The target is DsrE, a bacterial protein annotated as a sulfur reduction protein. The site considered here combines helix and loop residues, offering a nanobody (VHH) both nonpolar side chains and exposed backbone.

Target sequence: MHFVISATYGPTDPTRAMLPFIFAATALQDGDKVTLMLFADSVFTAVDGVAGKLVPVGPPNKYEDVVAHANATVLVCKPCLEARGLNGGALDRRVRLGGMNDFHAAAKEADAKVINF

Starting nanobody: QVQLQESGGGLVQAGGSLRLSCAKSGRTDGIKRMGWFRQAPGKEREFVAAIVLLLDITNYADSVKGRFTILRDKGMNTAYLQMNSLEPEDTAVYYCAASRTFLTAEKRYVFWGQGTQVTVSS

A model of the two together, with the target as the first chain:
Amino acid sequence: MHFVISATYGPTDPTRAMLPFIFAATALQDGDKVTLMLFADSVFTAVDGVAGKLVPVGPPNKYEDVVAHANATVLVCKPCLEARGLNGGALDRRVRLGGMNDFHAAAKEADAKVINF
Amino acid sequence: QVQLQESGGGLVQAGGSLRLSCAKSGRTDGIKRMGWFRQAPGKEREFVAAIVLLLDITNYADSVKGRFTILRDKGMNTAYLQMNSLEPEDTAVYYCAASRTFLTAEKRYVFWGQGTQVTVSS
């Protein structure tokens, strides 16, 4: 199964920011492939050094489980990042810059399941 | 209503350092970014540095990277601009600004201080 996940909540709401990573980690543990697209404020979660500081209420922090996983592709919205004063140099080395075209292409795959957070 | 009060400007020799401060007061809940802009005589106002208060994430203009550091106090009521290795081209009026958004474009900064003069002599 290929889960194509969009996220919008940033780390100033750490519980909502972590939910897409928790779902992704569960899918990866089940042997699924994940494409996770970070839009809007969620781009801050992938800024180097930020995710390790998150303390979500209830669910565990699953950021590392996802970004380190061979079957996960984590994409960061380039125009979203730039609008917030950053570029790819600010990001975790294990994530990639992307855009709506990349999300759209993944979402169109025949076996894709699309989930929006 | 948000008020911003700058301090710390002045005259300094090239190679020297200054620290600017900006205290916010009034109805400051919801302020997400504080930043510094500068305007030299005959030039357009330009971005210098900004900080996302809750996340402590900073960004800088290329012309000041490595020389300037933006900081905030623990209570997130004051932003500081530590300016090291000052050059004559850093001479400008420095403005503190604040935004209720995470977006960095100048138009998003709706609260502005009065400005403080920084003069770097050779």

Residues are numbered sequentially along each chain, not by an antibody scheme. In the starting nanobody, Val52, Leu54, Leu55 and Ile57 of CDR2 cover a patch formed by the target's Pro11, Thr12, Phe44 and Leu86. In CDR3, Phe102 also reaches that patch, while Leu103 rests against target Ala83 and Arg84. Binder residues Thr104, Arg33 and Asn59 form hydrogen bonds to the target backbone at Ala83, Arg84 and Gly85, respectively.

Each mutant is made from, and compared with, the best design so far, called the template. All structures and effects on binding are computed estimates that have not been tested by experiment.

## Mutant 1: Leu103Tyr

When Leu103Tyr is modeled, the complex is stabilized, and this mutant becomes the template. The CDR3 leucine touches target Ala83 and Arg84, whereas tyrosine lies against Ala83 alone. The flat ring may fit this helical surface better, although the contacts do not themselves explain the gain.

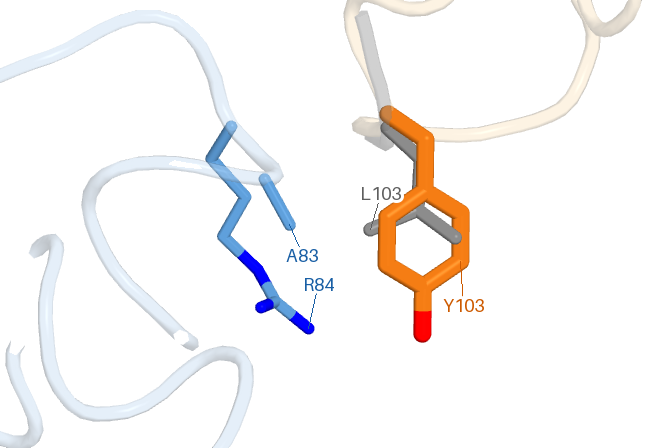
Leu103Tyr, with the old side chain in gray, the new one in orange, and target Ala83 and Arg84 in blue. Here and below, any dashes link polar atoms that lie close in one sampled model; the text follows the consensus of the predictions, so the two can differ.

## Mutant 2: Tyr103Arg

Tyr103Arg is flagged for a large predicted loss of affinity, so tyrosine stays. The contact with target Ala83 disappears, and the new positive charge sits near target Arg84. Repulsion probably compounds the loss of packing.

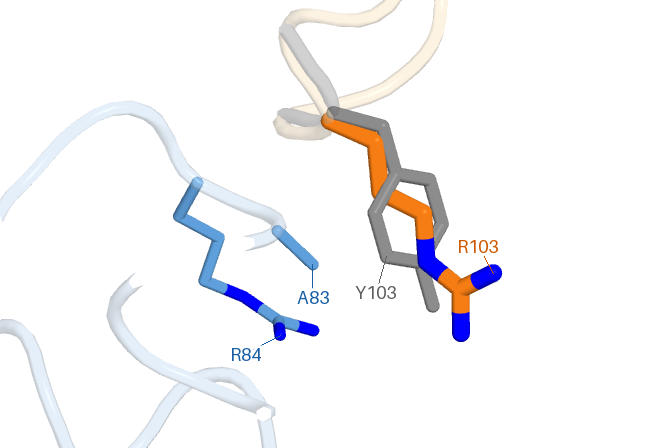
Tyr103Arg beside target Ala83 and Arg84.

## Mutant 3: Asn59Trp

In silico, the affinity of Asn59Trp declines relative to the template, which is retained. In CDR2, Asn59 touches target Gly85 and hydrogen-bonds to its backbone. Tryptophan does both and also reaches target Leu86, while binder Phe102 gains contact with target Arg84. However, binder Ile57 loses its contacts with target Val47 and Leu86, suggesting that the bulky ring disturbs its neighbor.

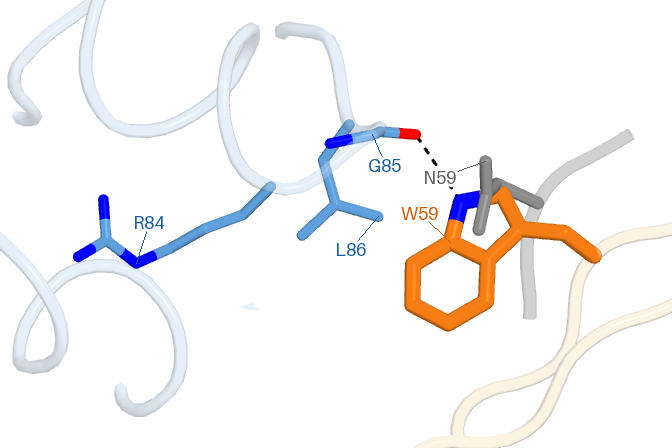
Asn59Trp with target Arg84, Gly85 and Leu86.

## Mutant 4: Leu55Met

For this binder, Leu55Met is predicted to hinder binding and is not kept. The CDR2 leucine meets target Pro11, Thr12 and Phe44, but methionine misses Thr12. A branched side chain appears to fill this space better than a slender, flexible one.

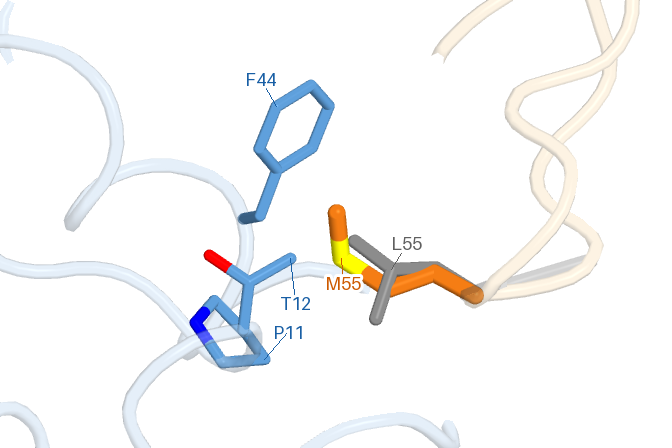
Leu55Met with target Pro11, Thr12 and Phe44.

## Mutant 5: Phe102Val

Modeling Phe102Val greatly destabilizes the complex, and the template stands. The CDR3 phenylalanine spans target Thr12, Asp41 and Phe44. Valine is probably too short to replace the ring, but the mutant cannot be placed reliably, so its contacts are unknown.

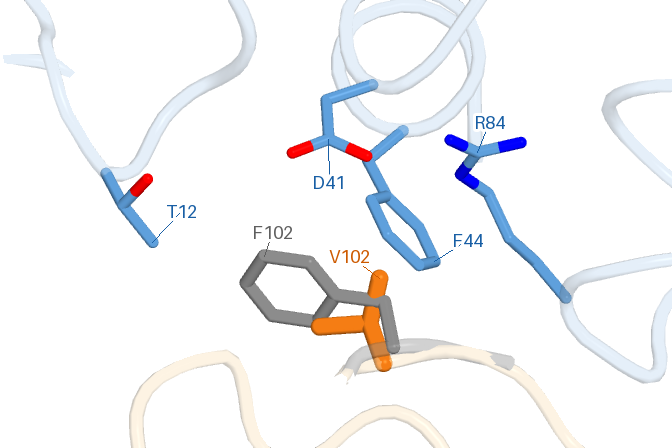
Phe102Val with target Thr12, Asp41, Phe44 and Arg84.

## Mutant 6: Leu54Glu

Leu54Glu registers a predicted gain in affinity and joins Tyr103 in the template. Both side chains at this CDR2 position rest against target Thr12, so no new contact accounts for the result. One possibility is that the position is partly exposed to water, which would suit a carboxylate.

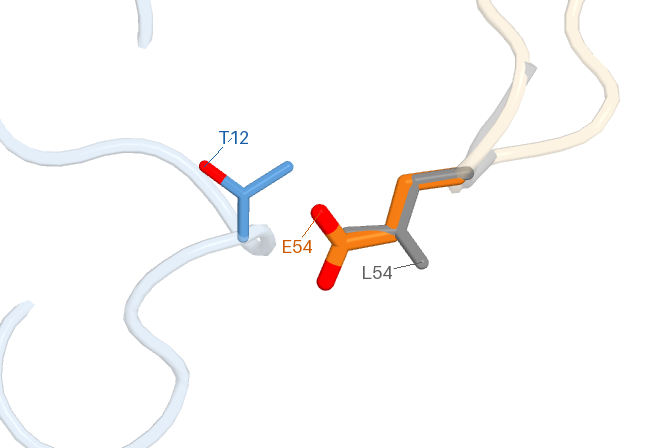
Leu54Glu beside target Thr12.

## Mutant 7: Thr104Gln

The computed affinity of Thr104Gln improves on that of the template, and the change is carried forward. Either residue at this CDR3 position makes a backbone-to-backbone hydrogen bond with target Ala83 and touches Arg84 and Gly85. With the same partners, the cause is uncertain; glutamine, unbranched near the backbone, may settle against them more easily.

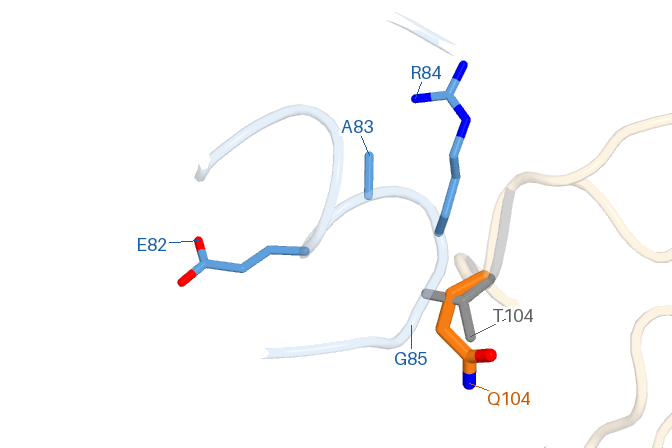
Thr104Gln with target Glu82, Ala83, Arg84 and Gly85.

## Mutant 8: Asn59Thr

Asn59Thr is expected to weaken binding, so asparagine remains. Threonine touches target Gly85 and adds Leu86, but lacks the hydrogen bond to the Gly85 backbone. The extra packing apparently fails to repay that loss.

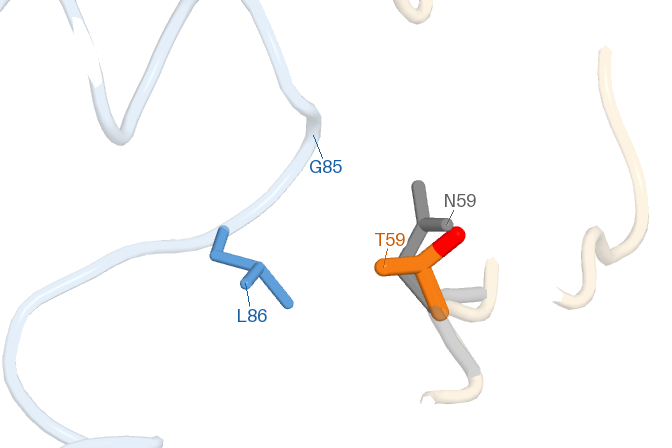
Asn59Thr beside target Gly85 and Leu86.

## Mutant 9: Thr58Met

When Thr58Met is modeled, the stability of the complex is essentially unaffected, and the template keeps threonine. Both residues at this CDR2 position only graze target Leu86, which probably leaves the side chain little influence.

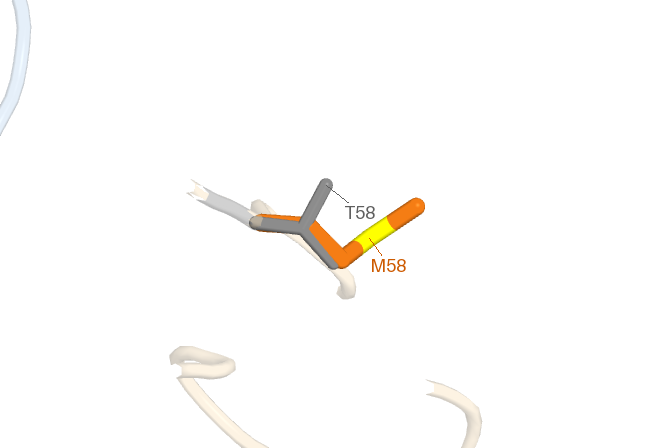
Thr58Met, with no target residue near enough to be drawn.

## Mutant 10: Asn59Asp

The prediction for Asn59Asp is a large loss of affinity, and the change is dropped. Aspartate gives up the hydrogen bond to target Gly85 and scarcely reaches that residue, while binder Ile57 loses contact with target Leu86. Asparagine's amide can donate a hydrogen bond to a backbone carbonyl. A carboxylate cannot, and may be repelled despite its similar size.

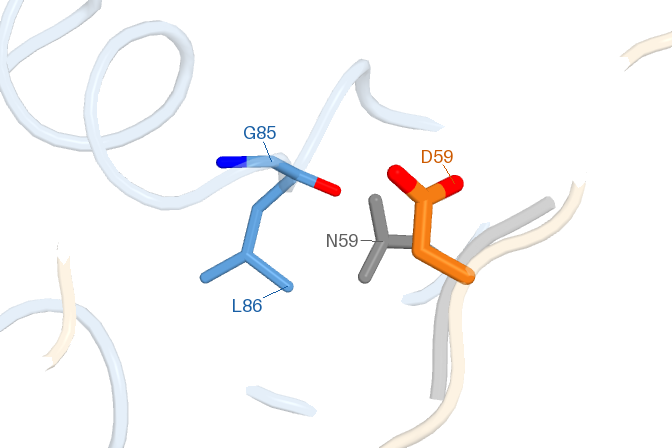
Asn59Asp with target Gly85 and Leu86.

## Mutant 11: Arg33Tyr

In silico, the affinity of Arg33Tyr falls far below that of the template, so arginine is kept. This CDR1 arginine hydrogen-bonds to the backbone of target Arg84. The tyrosine mutant has no dependable modeled arrangement, so loss of that bond is a plausible but unconfirmed cause.

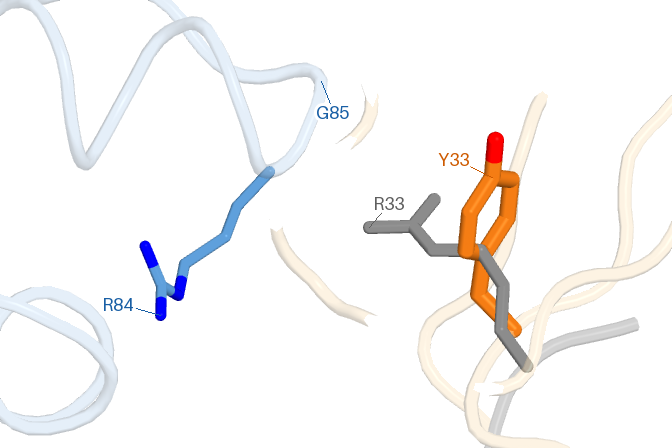
Arg33Tyr with target Arg84 and Gly85.

## Mutant 12: Ile57Met

For this nanobody, Ile57Met is predicted to hinder binding severely and is set aside. The CDR2 isoleucine nestles among target Phe44, Val47, Val50 and Leu86; methionine retains all but Val50. So large a penalty suggests that this hydrophobic cluster selects for shape as well as nonpolar character.

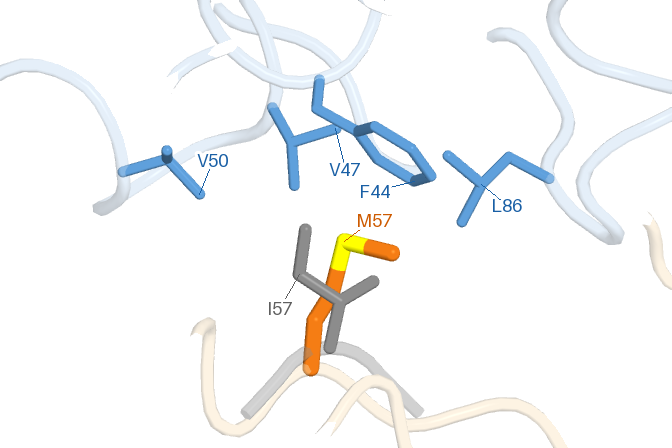
Ile57Met with target Phe44, Val47, Val50 and Leu86.

## Mutant 13: Tyr103Thr

With Tyr103Thr, the modeled complex is destabilized, and the template is unchanged. Tyrosine packs against target Ala83, whereas threonine only brushes Ala83 and Arg84. The smaller side chain probably lacks the necessary reach.

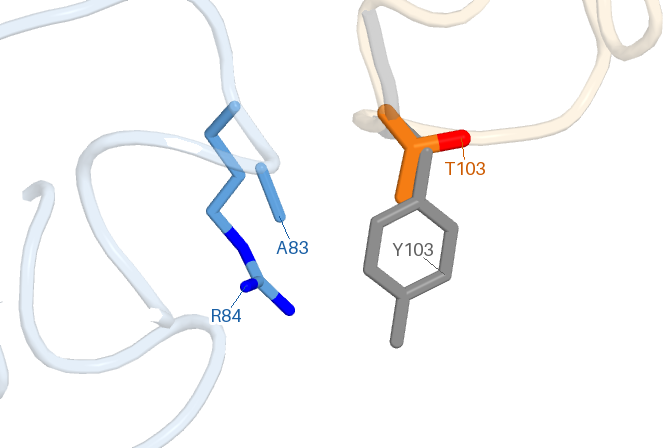
Tyr103Thr beside target Ala83 and Arg84.

## Mutant 14: Gln104Val

Gln104Val is flagged for a steep drop in computed affinity, so glutamine stays. Valine preserves the backbone hydrogen bond with target Ala83 and the contacts with Arg84 and Gly85, but binder Asn59 loses its bond to Gly85. Valine, like the original threonine, branches next to the backbone, and it also lacks a polar group. Together these features may upset the neighboring interaction.

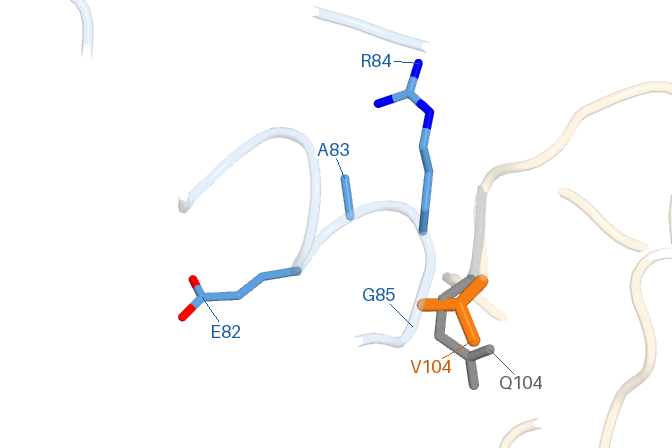
Gln104Val with target Glu82, Ala83, Arg84 and Gly85.

## Mutant 15: Arg33Phe

The calculated affinity of Arg33Phe declines sharply relative to the template, and the change is not adopted. The mutant's placement is too uncertain to assign contacts. A phenyl ring has no hydrogen-bond donor, however, and presumably cannot replace arginine's link to the target Arg84 backbone.

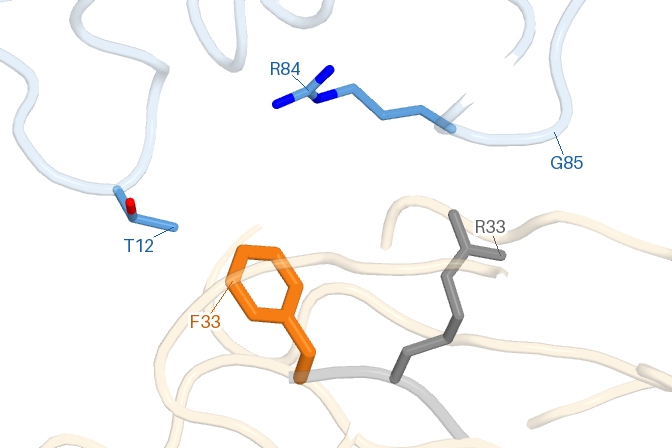
Arg33Phe with target Thr12, Arg84 and Gly85.

## Mutant 16: Arg33Asp

Arg33Asp is expected to impair binding greatly, and the template keeps arginine. The bond to target Arg84 is lost, and aspartate finds no lasting contact. Binder Tyr103 gains contact with Arg84, but binder Phe102 loses target Thr12. Although an acid might seem a natural partner for Arg84, the original bond is to its backbone, which probably calls for a long donor side chain.

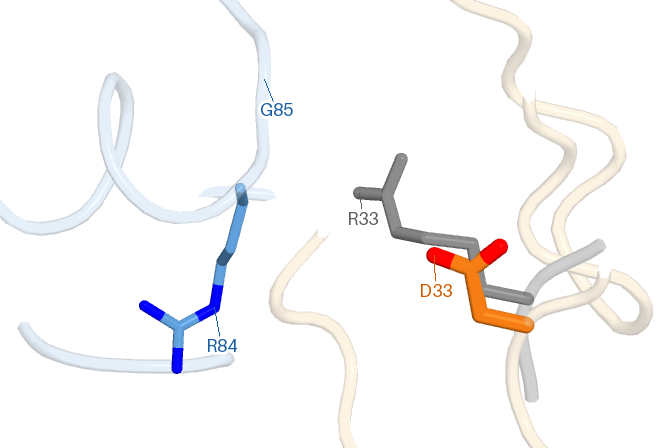
Arg33Asp with target Arg84 and Gly85.

## The final design

The best design is Leu54Glu/Leu103Tyr/Thr104Gln. It is predicted to bind far better than the starting nanobody, and its interface is modeled with confidence.

Final sequence: QVQLQESGGGLVQAGGSLRLSCAKSGRTDGIKRMGWFRQAPGKEREFVAAIVLELDITNYADSVKGRFTILRDKGMNTAYLQMNSLEPEDTAVYYCAASRTFYQAEKRYVFWGQGTQVTVSS

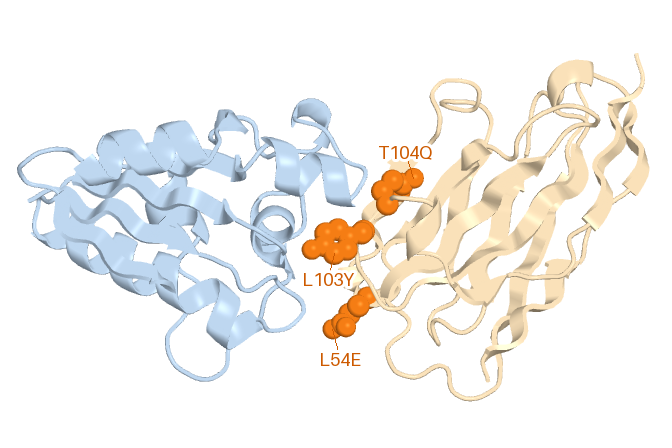
The final complex, with the target in pale blue, the binder in pale orange, and the side chains of Leu54Glu/Leu103Tyr/Thr104Gln as orange spheres.

The predictions favor a binder that fits closely around target Phe44, with an aromatic ring at binder position 102 and branched nonpolar side chains at 55 and 57. Binder Val52 also contacts this patch, although no mutant tests it. Glutamate is preferred to leucine at 54, while position 58 appears to matter little.

They also favor hydrogen bonds along the target backbone from Ala83 to Gly85, supplied by the binder's long arginine at 33, its compact amide at 59 and its backbone at 104, where glutamine is the best side chain tried. At 103, tyrosine is preferred for covering target Ala83.

The modeled results argue against methionine at binder positions 55 and 57, small residues at 102 and 103, and valine at 104. They likewise disfavor a positive charge at 103, beside target Arg84, and aromatic, acidic or shorter replacements for binder Arg33 and Asn59.